How does an antibody grip a surface made of strand edges, mixed charges and polar loops? This site on β-L-arabinobiosidase (HypBA2) from Bifidobacterium longum offers few large hydrophobic side chains, and each polar group that a binder covers needs a partner to replace the water it loses.

Target sequence: TNVDSASKSTTNVAKDADVTGTTYAEKDTNYPAKNAVDGKTVMESFWGTKGSENKTDTLNIKFKDGKQKIDDIRLYFYQSSSSQTISGYAEPANYKLEYQKDDGTWAPIADQVRTPNYAGANYNRIQFTPVETTTIRVTFTPQAGMAVGVKEIEAYNT

Starting antibody Fv: VH: QVQLVQSGAEVKKPGASVKVSCKAFGYTFTGHYLHWVRQAPGQGLEWVGWINPNSGYTNYAQKFQGRVTMTRDTSISTAYMELSRLRSDDTAVYYCARVRWGYDAFDIWGQGTMVTVSS VL: DIQMTQSPSSVSASVGDRVTIACRASQSISSYLNWYQQRPGKAPQLLIYAASSLQSGVPSRFSGSGSGTDFTLTINSLQPEDFATYYCQQSYYTPWTFGGGTKLEIK

Every structure and outcome here is computed, and none is measured. Antibody residues are marked HC (heavy chain) or LC (light chain) and numbered sequentially along each chain; unmarked residues belong to the target. Each variant is built on the best design so far, the incumbent, and compared with it.

At the start, LC Y32 lies against target K96, E98 and P108, and HC D104 forms a salt bridge with K96. HC W101 rests on R114 and N117, and HC N54 on Y118.

What does LC Q27E + S53R + Y92W do?

Prediction: Predicted affinity rises, and this variant becomes the incumbent. LC Y92 only grazes target K96, E98, R137 and T139, whereas tryptophan settles against K96, E98 and T139. Its broader ring plausibly covers the carbon stems of these polar side chains better. Next door, LC Y93 gains contact with K55. LC R53 just reaches A110, and LC position 27 stays out of contact. The changes arrive together, so none earns sole credit.

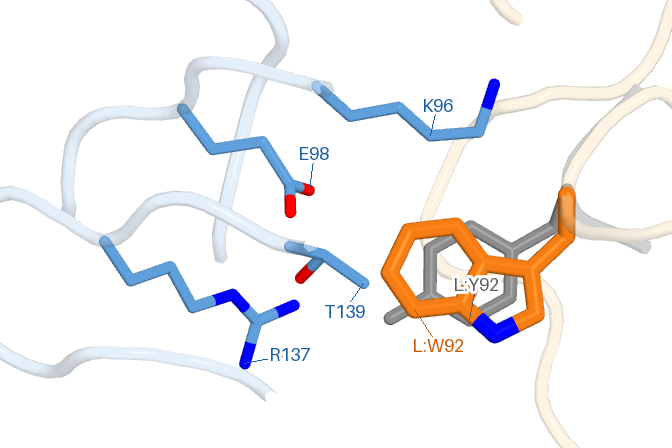
LC Y92W is shown with the old side chain in gray, the new one in orange, and target K96, E98, R137 and T139 in blue. Only one of the repeated predictions is pictured each time, with dashes for its possible hydrogen bonds; some don't hold up in repeat predictions, and the text doesn't count them.

How does HC Y57D + R100P with LC T94Y fare?

Prediction: There is little change in predicted affinity, so the incumbent stays. Proline gives up the faint contact of HC R100 with target D111, and neither HC position 57 nor LC position 94 holds the target before or after. HC W101 gains contact with Q112, without a net benefit.

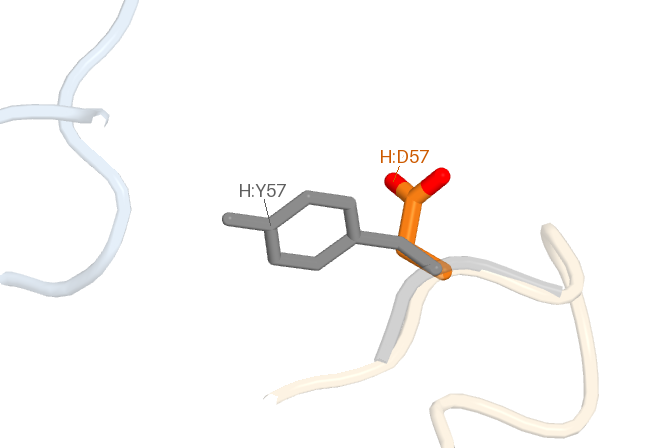
HC Y57D is shown with the old binder laid onto the new pose and no target residue near enough to draw.

What follows from HC N54D + Y57D with LC T94Y?

Prediction: Predicted affinity holds about level, and the changes are dropped. HC D54 keeps the asparagine's contact with target Y118 and adds a hydrogen bond to it. LC Y94 skims N94 and T141, while HC D57 finds no partner. The new bond may only repay the cost of stripping water from a carboxylate.

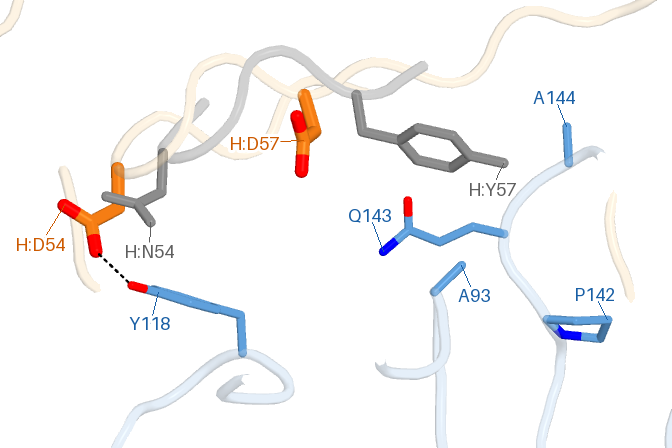
HC N54D + Y57D is shown with target A93, Y118, P142, Q143 and A144.

What about HC Y57D with LC T94Y + W96Y?

Prediction: This combination raises predicted affinity and is carried forward. Where LC T94 and LC W96 have no lasting contact, the tyrosines each hydrogen-bond to target N94, and LC Y94 also leans on T141. A hydroxyl suits an asparagine amide, which can both donate and accept. HC D57 remains unengaged.

Elsewhere, LC R53 forms a salt bridge with D111, the HC G31 backbone bonds to N117, and HC Y103 bonds to the I109 backbone, while LC S31 loses its bond to the W106 backbone. The gain may therefore be spread across the interface.

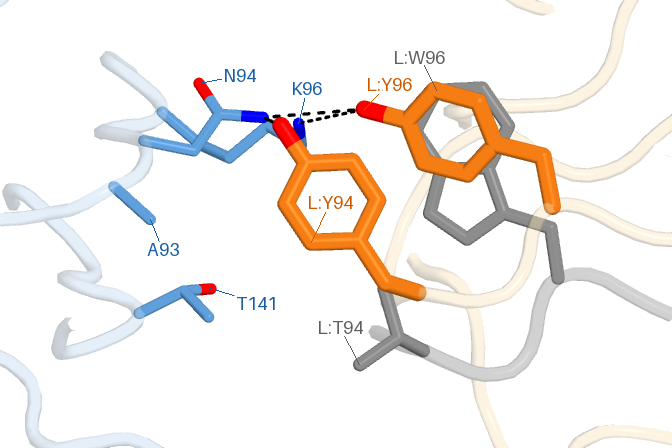
LC T94Y + W96Y is shown with target A93, N94, K96 and T141.

What happens with HC D57N and LC Y96W?

Prediction: Predicted affinity hardly moves, and the incumbent stands. Restoring tryptophan removes the bond from LC position 96 to target N94. Hydrogen bonds from HC G31 to N117, HC N54 to Y118 and HC Y103 to I109 also go, and HC N57 adds no contact. These losses do not explain the tie, which cautions against crediting LC Y96 alone for the previous gain.

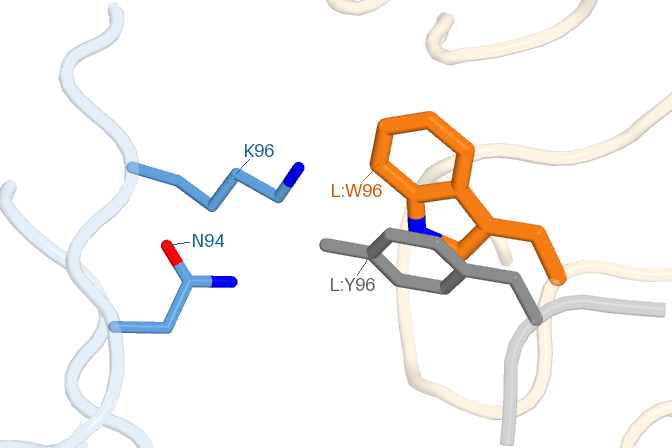
LC Y96W is shown with target N94 and K96.

What is the effect of HC T30Y?

Prediction: Predicted affinity falls, and threonine is kept. Neither side chain has a stable contact with the target. The salt bridge from LC R53 to target D111 disappears, but nothing local accounts for that or for the fall.

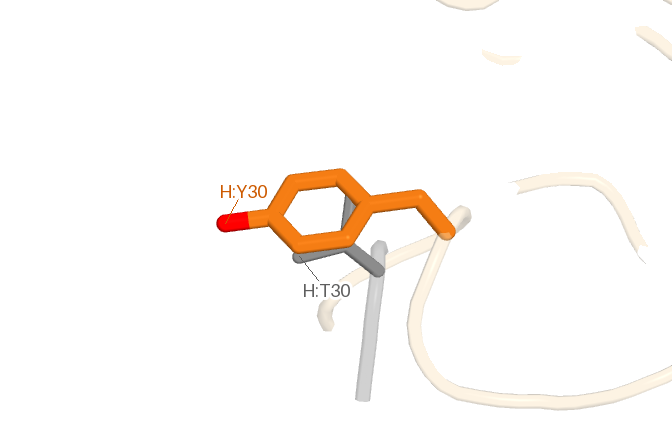
HC T30Y is shown with no target residue close enough to draw.

How does HC G102S with LC Y93T compare?

Prediction: The pair lowers predicted affinity and is set aside. LC Y93 lies across target K55, T56 and T141, whereas the shorter threonine only brushes K55 and T56. HC S102 sits against Q112, replacing glycine's light contacts with K96, Q112 and R114. Heavy-chain hydrogen bonds rearrange around Y118, and HC G31 loses its bond to N117. Lost ring coverage is a plausible cost, though the serine could also contribute.

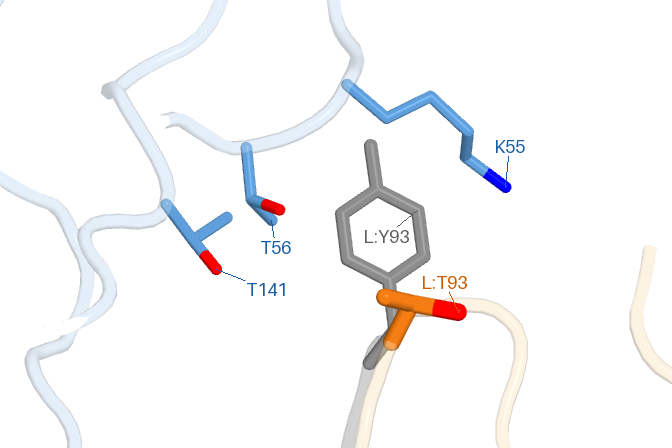
LC Y93T is shown with target K55, T56 and T141.

What does HC W101Y + G102A do?

Prediction: A rise in predicted affinity makes this the incumbent. HC W101 spans target R114, N117 and Y118, while the tyrosine rests on N117 alone. HC A102 makes firmer contact with Q112 than glycine does, and LC Y32 loses its bond to the L97 backbone. The contacts offer no clear reason for the gain. A smaller ring may fit this loop more easily, but the pair does not isolate that effect.

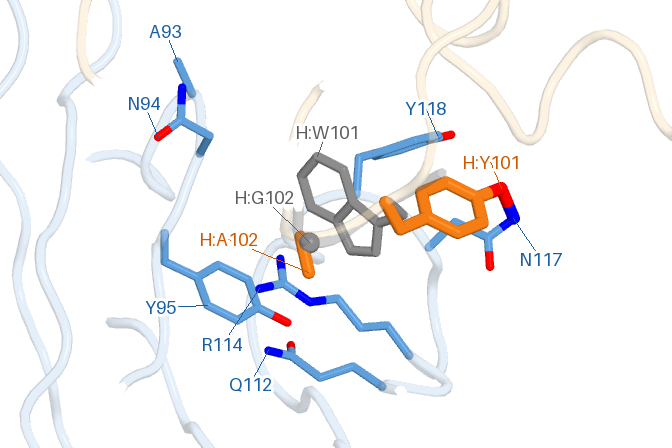
HC W101Y + G102A is shown with target residues including Q112, R114, N117 and Y118.

What comes of LC S91Y?

Prediction: Predicted affinity falls sharply, so serine stays. Either residue bonds to target K96 through its backbone, and the ring adds no contact. HC Y101 loses N117, HC Y103 loses P108, and HC D57 comes close to the like-charged E91. New contacts from HC N52 to Y118 and HC A102 to R114 do not compensate. The likely reading is that bulk here shifts how the whole antibody sits.

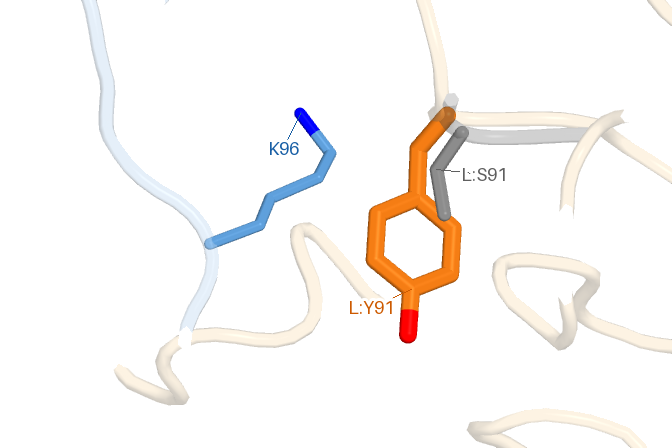
LC S91Y is shown with target K96.

How does HC R100W fare?

Prediction: The variant roughly ties in predicted affinity and is not adopted. The arginine has no lasting contact, and tryptophan merely grazes target Q112. HC H32 gains N117 and HC Y101 bonds to the A93 and N94 backbones, but HC Y103 leaves P108 and the LC R53 salt bridge breaks. These shifts may cancel.

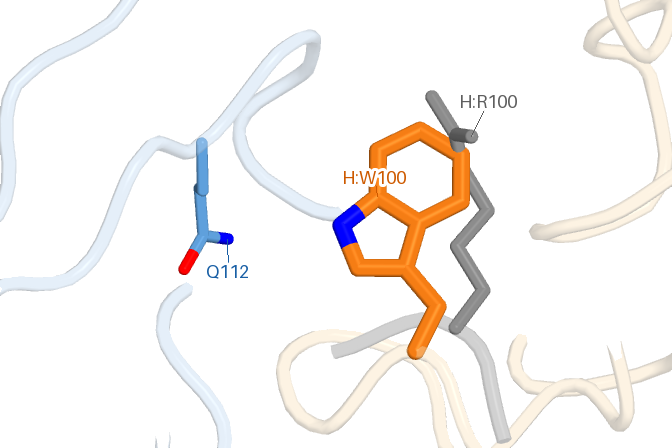
HC R100W is shown with target Q112.

What about HC H32Y + D57N + Y101H?

Prediction: Predicted affinity stays much the same, as does the choice of incumbent. HC Y32 meets target N117 more fully than histidine does, HC N57 turns a faint contact with Q143 into a hydrogen bond, and HC H101 reaches Y118 as well as N117. HC Y33 and HC W50 also engage A93. Against this, the links from HC G31 to N117, HC Y103 to P108 and LC R53 to D111 are lost, perhaps offsetting the local gains.

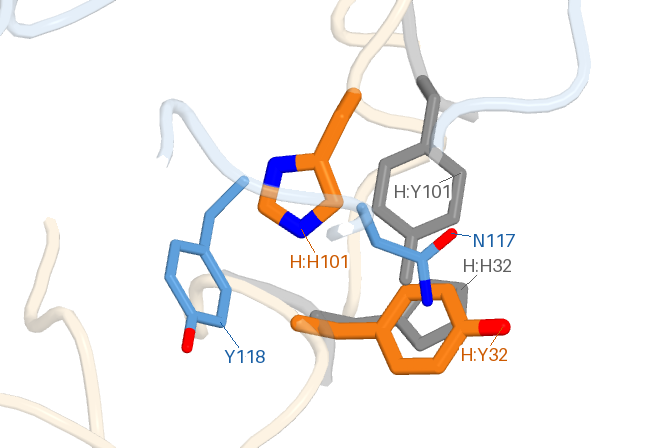
HC H32Y + Y101H is shown with target N117 and Y118.

What follows from HC Y33A + D57N + A102G?

Prediction: Predicted affinity rises slightly, and all three changes are kept. HC A33 retains only a trace of tyrosine's contact with target Y118, and HC G102 eases off Q112, lightly touching it and R114. Other residues fill in, HC N52 against Y118 and HC Y103 against Q112. HC N57 skims E91 and Q143, where a neutral amide may suit the nearby acid better than aspartate does. The share of each change is unresolved.

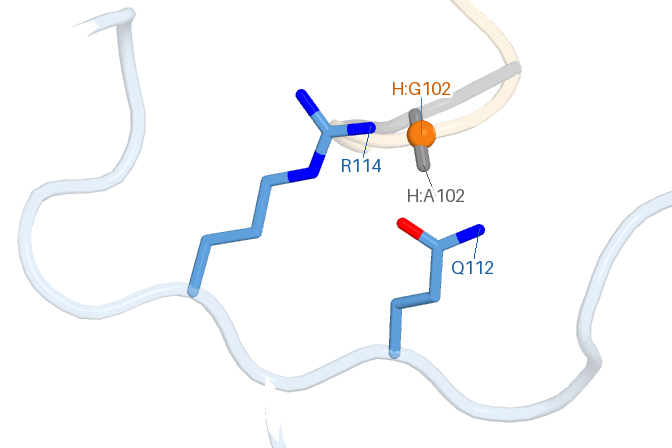
HC A102G is shown with target Q112 and R114.

What happens with HC G31F + Y101S?

Prediction: A slight fall in predicted affinity leaves the incumbent in place. HC F31 makes the same backbone bond to target N117 as glycine, with no contact from its ring. HC S101 hydrogen-bonds to the side chain and backbone of N117 but gives up Y118. HC Y103 also leaves P108, and LC W92 loses its backbone bond to K96. The added polar bonds seem not to repay these losses.

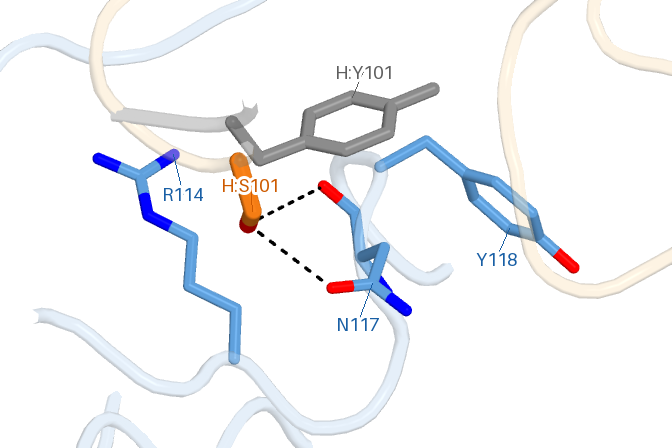
HC Y101S is shown with target R114, N117 and Y118.

How does HC R100W + G102S with LC Y93T compare?

Prediction: Here predicted affinity falls a little, and the changes are dropped. LC T93 trades the ring's hold on target K55, T56 and T141 for a graze of T56. HC S102 presses on Q112, and HC position 100 stays unengaged. HC T30 and HC N52 lose Y118, and HC Y103 loses its bond to the Q112 backbone. The threonine and serine again appear together, so their effects cannot be separated.

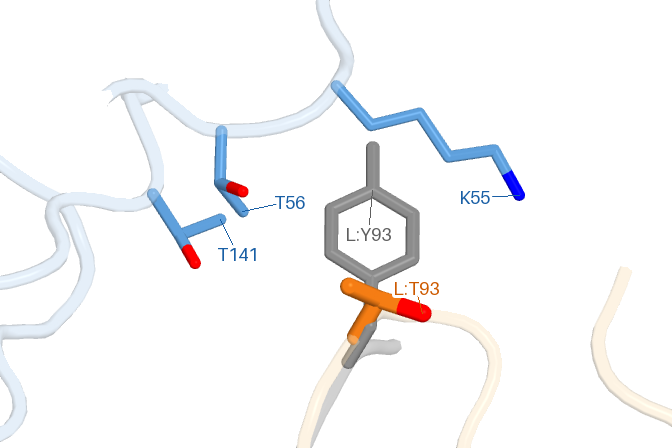
LC Y93T is shown beside target K55, T56 and T141.

What does HC G102A do alone?

Prediction: It lowers predicted affinity, so glycine stays. Alanine firms up the contact with target Q112, while HC N57 gains on Q143 and LC W92 on E98. However, HC T30 and HC N52 lose Y118, and HC Y103 loses P108. Even a methyl group may disturb how this loop sits. The earlier gain from HC W101Y + G102A may thus have come despite the alanine, although the surrounding sequence differs.

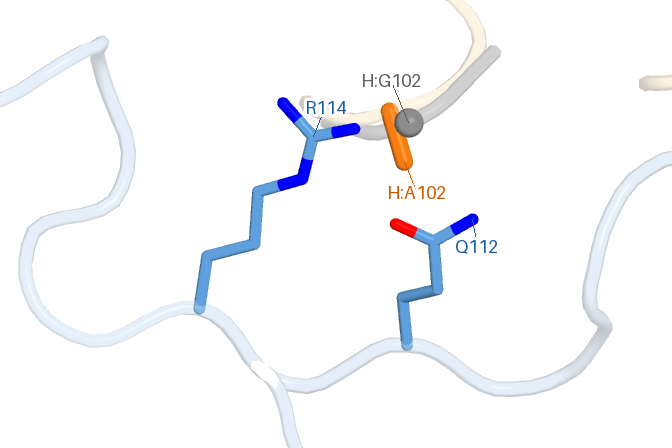
HC G102A is shown with target Q112 and R114.

The best design overall carries HC Y33A + Y57N + W101Y and LC Q27E + S53R + Y92W + T94Y + W96Y. Its predicted affinity is far above that of the start, and its interface is modelled with confidence.

Final sequence: VH: QVQLVQSGAEVKKPGASVKVSCKAFGYTFTGHALHWVRQAPGQGLEWVGWINPNSGNTNYAQKFQGRVTMTRDTSISTAYMELSRLRSDDTAVYYCARVRYGYDAFDIWGQGTMVTVSS VL: DIQMTQSPSSVSASVGDRVTIACRASESISSYLNWYQQRPGKAPQLLIYAASRLQSGVPSRFSGSGSGTDFTLTINSLQPEDFATYYCQQSWYYPYTFGGGTKLEIK

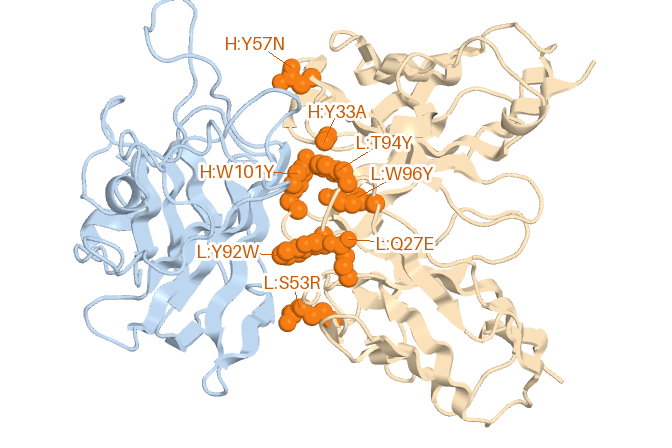
The final complex is shown with the target in pale blue, the binder in pale orange, and side chains that differ from the start as orange spheres.

For this target, the predictions favor aromatic rings laid over polar side chains: LC Y32 and LC W92 around K96, LC Y93 across K55, T56 and T141, and HC Y101 on N117 and Y118. Polar partners complete the fit. LC Y94 and LC Y96 bond to N94, though the latter appears replaceable, HC Y103 bonds to the backbone of I109, D111 and Q112, and the positive LC R53 pairs with D111.

They also favor a small residue at LC 91 and glycine at HC 102. Avoid tyrosine at LC 91 above all, and at HC 30, and be wary of trading the rings at LC 93 or HC 101 for short polar side chains. Judge each new contact alongside what the rest of the interface gives up for it.